# Reading a minibinder's interface with Mesotoga RelE

A loop tyrosine, flanked by a lysine and an asparagine, is the landmark of this site on the addiction module toxin RelE from Mesotoga. Nearby strands present leucines and a valine, and arginines are scattered across the surface. Every structure and binding outcome described here was predicted by computer, and none was measured.

Target sequence: MSYRISFTRLSKRQHEKLDTTVKNRIDKSFRQLVDYYDGKARERPDVKSLSGKYNGLLRMRVGDYRIIFQIRGDEFVILVVQIVKRGDAYR

Starting minibinder, 92 residues: SVLDELREILEEFYETDPEYRQAMIEGDPDQLGANLALGFAERTLGIRISNKPTDEQFELAFELMEKHEEEFERAIEEAIREGRRRDREARQ

A model of the two together, with the target as the first chain:
């Protein structure tokens, strides 16, 4: 079984709105993420756990963009819940 | 107002969870934003969201955050500034 990227309706819309260059970089990062969780890559992607009351969310950084996602190991799914651009001020 | 509700949620986060306090000091908007969106959806929709939100709950929460983008951004910026101020005072 291999992991696959899945989207909510919102995150799919956010993904579709991306400029082509940015979209290609993010899609490459999705492939790296899949390879990592499939156990096919040694290098861990730039991923951080988001703790708090609603734990289980992860954040991946791709340039100025942040990908918020959840691993659903039972289904071999990486569910993307948000794709957001963070401004230089953030920072 | 939306902004006032977001401020209340963020103050509750500060009071109840050291990791949110640290996120405010570090200026981590992703940590604050994701949890704020879910908390605001709970209040606004009158629903309970567990630590394993459903696809629909994520969608509702993040759509609400997108709809109120300016209020969320302002509330998070304020929380970071206040968290840093409180941290400086505690060190003195």
């Amino acid at each position: 079984m291999s992991y696959r990227i899945s989207f909510t309706r919102l995150s799919k819309r956010q993904h579709e709105k991306l400029d082509t260059t940015v979209k290609n970089r993010i899609d490459k990062s999705f492939r790296q993420l899949v390879d990592y969780y499939d156990g096919k890559a040694r290098e861990r992607p730039d991923v951080k756990s988001l703790s708090g009351k609603y734990n289980g969310l992860l954040r991946m950084r791709v340039g100025d963009y942040r990908i918020i996602f959840q691993i659903r190991g039972d289904e071999f799914v990486i569910l993307v819940v948000q794709i957001v651009k963070r401004g230089d001020a953030y920072r | 107002s939306v902004l006032d509700e977001l401020r209340e949620i963020l103050e509750e986060f500060y009071e109840t969870d050291p990791e949110y306090r640290q996120a405010m000091i570090e200026g981590d908007p992703d940590q604050l934003g994701a949890n704020l969106a879910l908390g605001f959806a709970e209040r606004t929709l009158g629903i309970r969201i567990s630590n394993k939100p459903t696809d629909e709950q994520f969608e509702l929460a993040f759509e609400l955050m997108e709809k109120h983008e300016e209020e969320f951004e302002r509330a998070i910026e304020e929380a970071i500034r206040e968290g840093r101020r409180r941290d400086r005072e505690a060190r003195q």

Mutations were always in the binder, and each variant was compared with its parent, the best design up to that point.

## Helix 4 and the target's strands

The F62K variant was predicted to bind far less tightly than the starting design. Binder Phe62, on helix 4, had rested against target Val81 and Gln82, and with lysine there the binder could not be placed reliably. A likely reason was that a flexible, charged side chain made a poor cover for the valine.

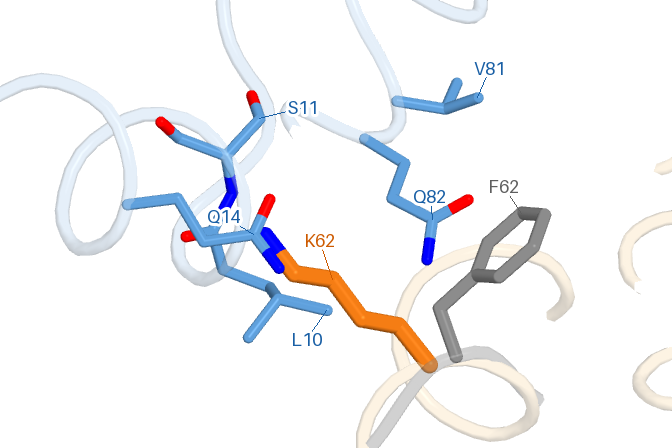
F62K laid onto the parent's pose, with the old side chain in gray, the new one in orange and target Leu10, Ser11, Gln14, Val81 and Gln82 in blue. Only one of the repeated predictions is pictured each time, with dashes for its possible hydrogen bonds; the description keeps to bonds found in a majority of the models.

Swapping in Q31K/F58S gave a much weaker predicted binder. On helix 3, Gln31 had touched target Leu50 and hydrogen-bonded to Ser51, while Phe58 on helix 4 had covered target Leu57, Gln70, Leu79 and Val81. No dependable bound arrangement emerged. Serine may have left that largely nonpolar patch unfilled, and lysine added positive charge near a basic surface, but the effects could not be separated.

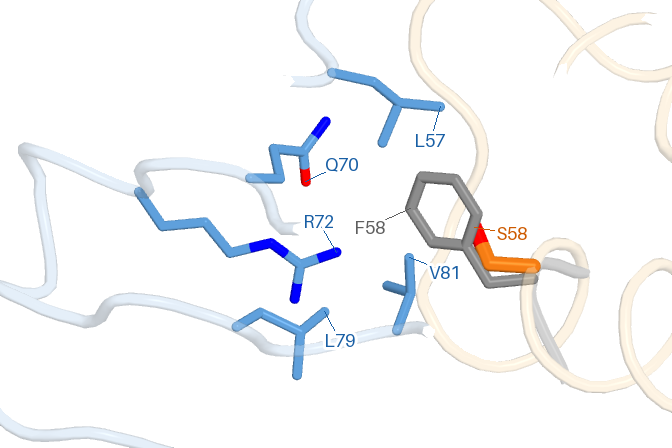
F58S laid onto the parent's pose, beside target Leu57, Gln70, Arg72, Leu79 and Val81.

The D55L variant's affinity was estimated to be higher than the parent's. Asp55 on helix 4 had formed a salt bridge with target Arg72, whereas leucine settled against target Thr8 and Leu79. In the adjoining binder loop, Asn51 gained a backbone hydrogen bond with target Asn55, and Lys52 reached target Gln70. Nonpolar contact was apparently worth more here than the ion pair, and D55L was carried forward.

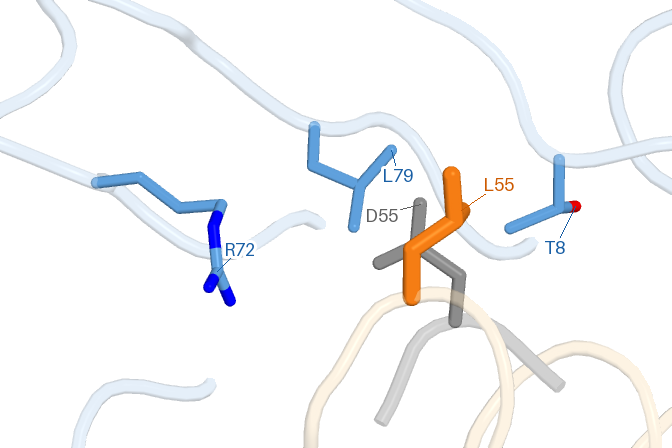
D55L with target Thr8, Arg72 and Leu79.

The E63W variant was modelled as a weaker binder than this new parent. Glu63 on helix 4 had paired with target Arg9 and Arg13, but tryptophan found no lasting partner. This edge of the site seemed to reward complementary charge over bulk, so the glutamate stayed.

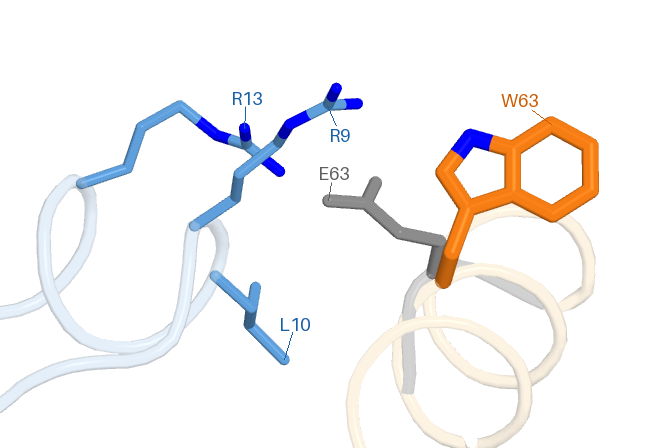
E63W with target Arg9, Leu10 and Arg13.

## Helix 3 and the loop after it

With D30E/P53N present, the binder's hold was expected to loosen. Asp30 on helix 3 had formed salt bridges with target Arg59 and Arg86, and the longer glutamate kept the Arg59 bridge but lost Arg86. In the binder loop, Asn53 preserved proline's backbone hydrogen bond to target Arg72 but gave up its contact with target Tyr54. Neighboring loop contacts also disappeared. Either the acid's altered reach or a more flexible loop could have been responsible, and neither mutation was kept.

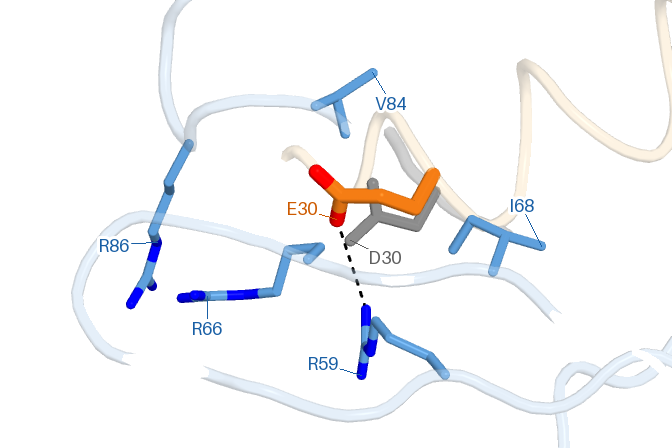
D30E with target Arg59, Arg66, Ile68, Val84 and Arg86.

The N35S variant was predicted to bind about as well as the parent. Asn35 on helix 3 had leaned on target Tyr54 and hydrogen-bonded to the backbone of target Ser51. Serine retained only the tyrosine contact, suggesting that the hydrogen bond was dispensable. Ties like this left the parent unchanged.

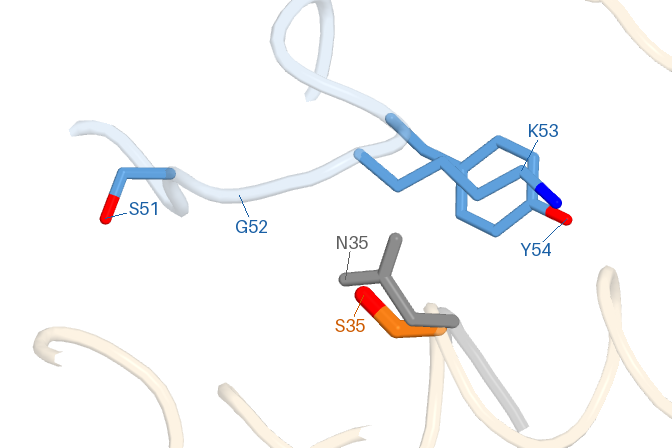
N35S with target Ser51, Gly52, Lys53 and Tyr54.

Swapping in L38I left computed binding much like the parent's. Leucine and isoleucine both lay against target Tyr54 from helix 3. The ring evidently accepted either branching pattern in a hydrophobic side chain of this size.

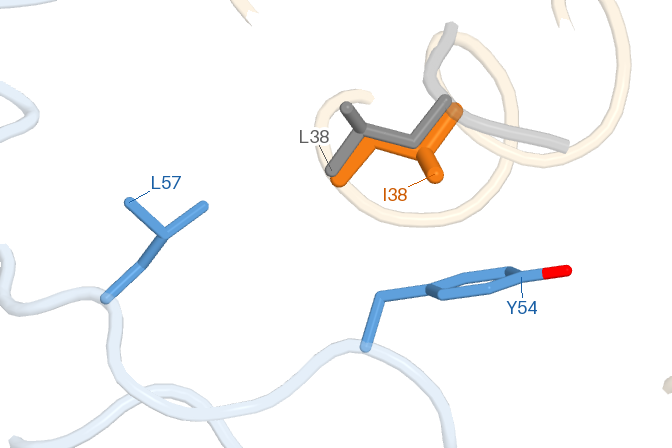
L38I with target Tyr54 and Leu57.

The K52S variant's estimated affinity was close to the parent's. Binder Lys52 had contacted target Gln70 and hydrogen-bonded to the backbone of target Ile71, whereas serine merely grazed Gln70. Those lysine contacts probably contributed little, as is common for a long, mobile side chain on a loop.

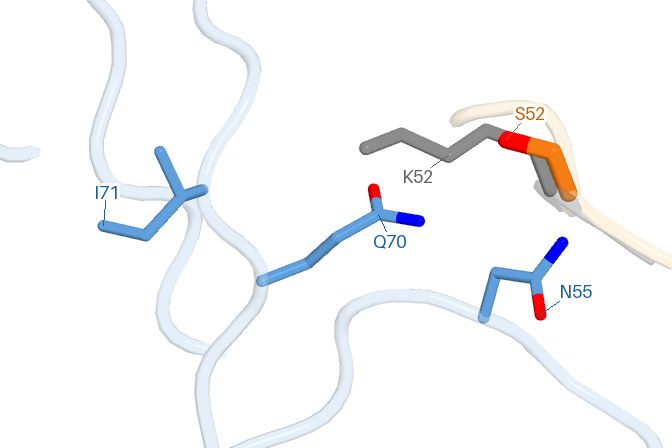
K52S with target Asn55, Gln70 and Ile71.

## Across helices 3 and 4

The N35R/F62E variant was a weaker predicted binder than the parent. Arg35 touched target Leu50 and Tyr54, and hydrogen-bonded to the target backbone at Lys53 instead of Ser51. Glu62 kept phenylalanine's contact with target Leu10 but left Val81 and Gln82 for Thr8. The binder shifted, separating its Tyr20 from the target loop and its Asp28 from target Lys48. The result was consistent with a preference for a nonpolar residue at binder position 62, although Arg35 may have shared the blame.

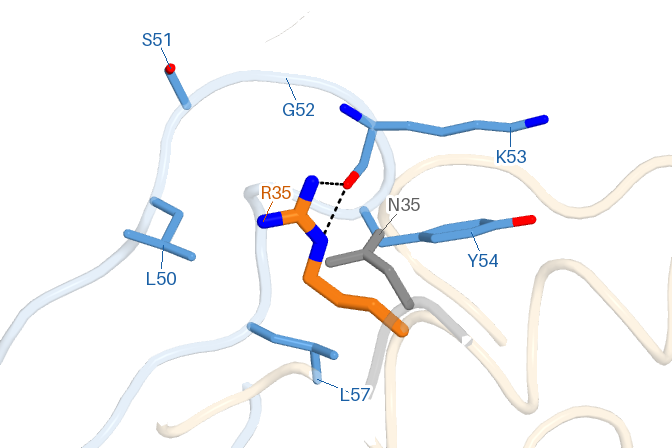
N35R with target Leu50, Ser51, Gly52, Lys53, Tyr54 and Leu57.

With E66F in place, the binder's grip was expected to stay about the same. Glu66 on helix 4 had touched target Leu10 and formed a salt bridge with target Arg13, and phenylalanine kept just the leucine contact. This acid appeared more expendable than binder Glu63, perhaps because its replacement still had something to rest on.

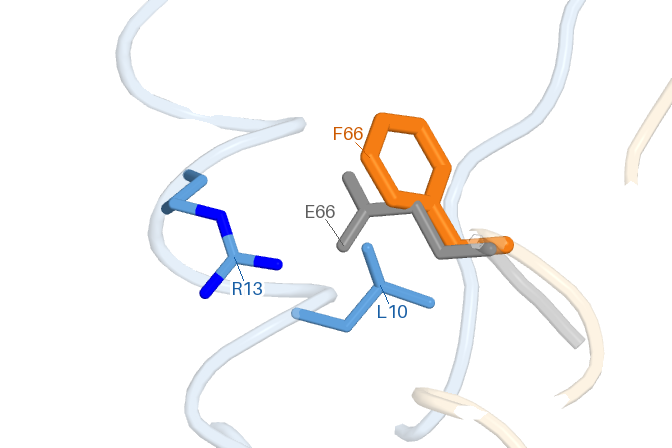
E66F with target Leu10 and Arg13.

## Helix 3 and its flanking loops

The P29I/R84K variant was predicted to bind roughly as tightly as the parent. Pro29, at the start of helix 3, had sat against target Arg86 and Tyr90, while isoleucine touched only Tyr90. Binder position 84, on helix 5, made no persistent target contact as either arginine or lysine. Neither mutation was adopted.

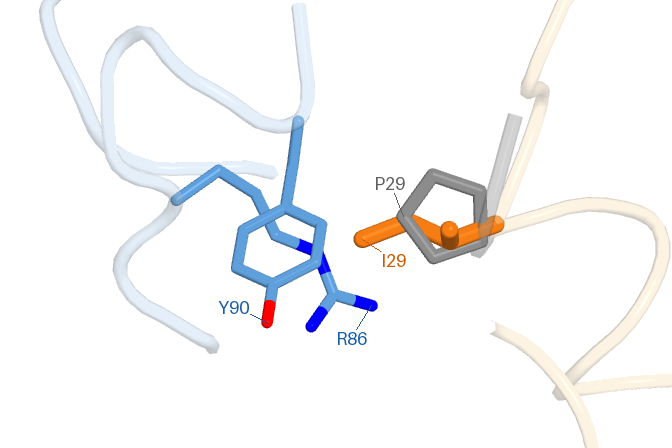
P29I with target Arg86 and Tyr90.

Swapping in D28R/P53Q produced a far weaker binder in the prediction. Binder Asp28 had paired with target Lys48 and Arg59, and binder Pro53 had touched target Tyr54 and bonded through its backbone to target Arg72. The variant's placement was too uncertain to read new contacts from. Repulsion between Arg28 and the basic patch was a plausible cause, but losing the proline may also have mattered, since both variants that replaced it fell behind.

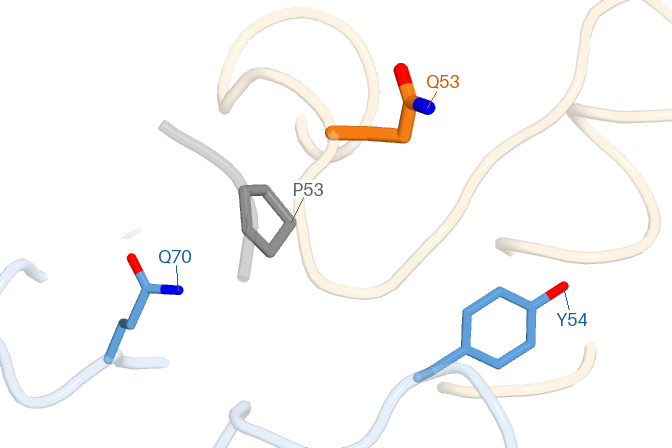
P53Q with target Tyr54 and Gln70.

The L38K variant's affinity was estimated to be far below the parent's. Where Leu38 had pressed against target Tyr54, lysine hardly reached the ring. The binder moved, and on helix 2 its Glu19 lost target Ser51 and its Tyr20 lost target Gly52. Set beside the tolerated isoleucine, this suggested that a nonpolar partner for the tyrosine helped seat the binder along that whole target loop.

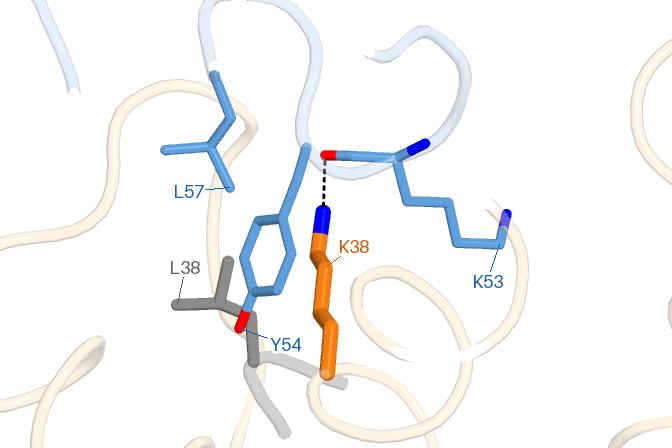
L38K with target Lys53, Tyr54 and Leu57.

The P29M variant was essentially no different from the parent in modelled binding. Like isoleucine before it, methionine kept the contact with target Tyr90 and dropped the one with target Arg86. Binder position 29 therefore seemed to accept several nonpolar shapes, with no particular need for the proline ring.

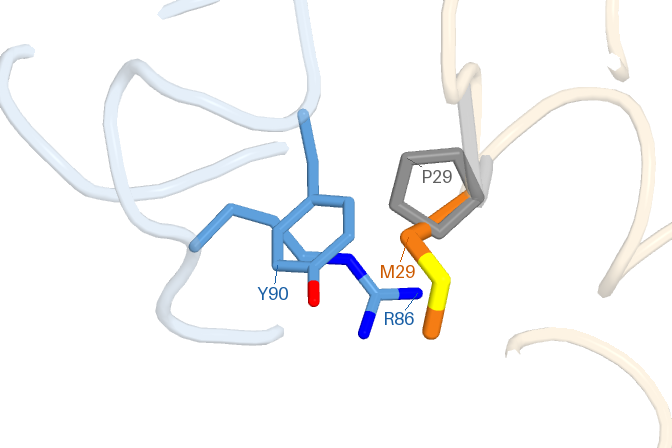
P29M with target Arg86 and Tyr90.

## The target's strand patch and tyrosine loop

With F58L present, the binder's hold was predicted to tighten greatly. Leucine kept phenylalanine's contacts with target Leu57, Gln70 and Val81 but no longer touched Leu79. Farther away, binder Glu19 and Asn35 gained hydrogen bonds to the target backbone at Gly52 and Tyr54, respectively, while binder Asp28 lost its bridge to target Arg59. The smaller hydrophobe may have let the binder seat better, though the contacts alone did not explain so large a gain. F58L joined D55L in the parent.

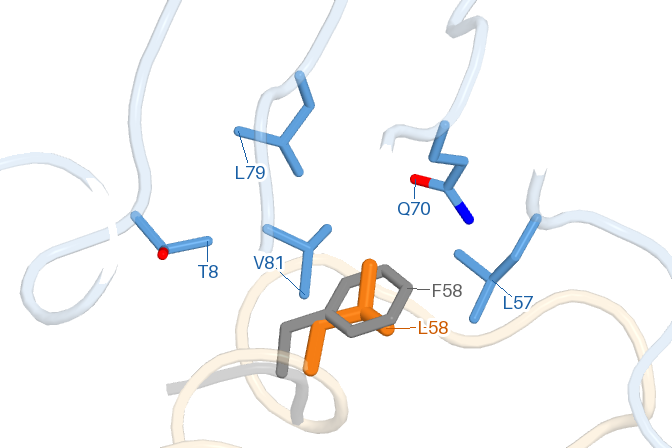
F58L with target Thr8, Leu57, Gln70, Leu79 and Val81.

The Y20Q/K52P variant was expected to bind more tightly than that parent. Tyr20 on helix 2 had lain against target Gly52 and hydrogen-bonded to the backbone of target Lys53. Glutamine bonded to the backbone of target Ser51 instead, and binder Asp17 took over the tyrosine's former contacts. Lys52 had by then only brushed target Gln70, and proline lightly touched target Asn55, Gly56 and Gln70. A better polar fit or a stiffer binder loop could each have helped, and the mutations were carried forward together.

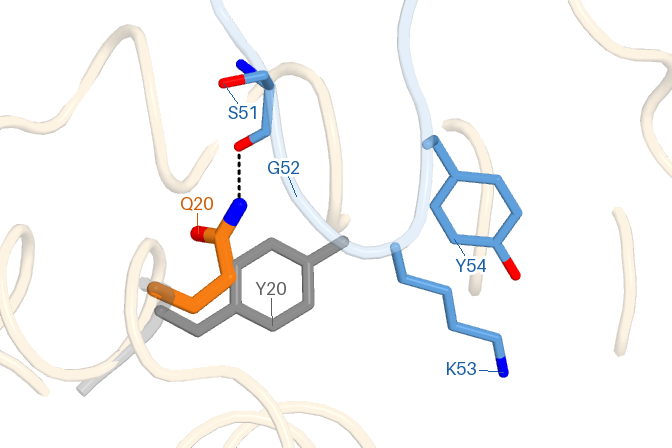
Y20Q with target Ser51, Gly52, Lys53 and Tyr54.

Swapping L38K into this updated parent gave a far weaker predicted binder. Leucine's contact with target Tyr54 vanished, and lysine made no consistent contact in its place. The binder shifted again, pulling its Asp17 away from target Gly52 and Lys53. The gains made elsewhere apparently could not compensate for a charge beside the tyrosine ring, and Leu38 was retained.

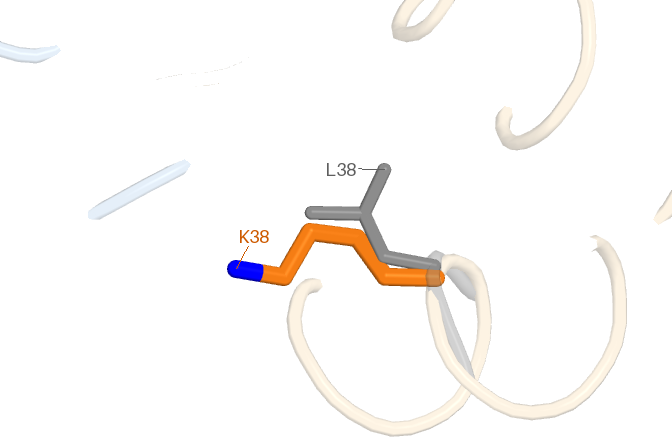
L38K, with the parent laid onto the variant's pose and no target residues drawn.

## The interface as a whole

The best design of the series carried Y20Q/K52P/D55L/F58L. It was predicted to bind far better than the starting design, and its interface was modelled with confidence.

Final sequence: SVLDELREILEEFYETDPEQRQAMIEGDPDQLGANLALGFAERTLGIRISNPPTLEQLELAFELMEKHEEEFERAIEEAIREGRRRDREARQ

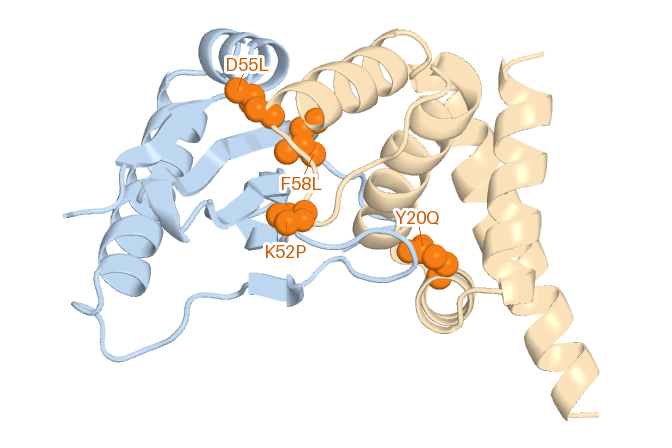
The final complex, with the target in pale blue, the binder in pale orange and the side chains that differ from the start as orange spheres.

The predictions favored nonpolar binder side chains in two places. Against target Tyr54, position 38 did equally well with leucine or isoleucine. Over the target's strands, helix 4 did best with leucine at 55, leucine in preference to phenylalanine at 58, and phenylalanine at 62.

Around those patches, the favored designs kept acids facing the target's lysine and arginines, at binder Asp28, Asp30 and Glu63, though only Glu63 was tested alone. Binder Gln20 and Pro52 were favored as a pair, while positions 29, 35 and 66 each tolerated some substitution without gain.

The predictions argued most clearly against lysine at binder positions 38 or 62, and also against tryptophan at 63. With less certainty, because the mutations came in pairs, they disfavored serine at 58, glutamate at 62, positive charge at 28, 31 or 35, a longer acid at 30, and the loss of Pro53.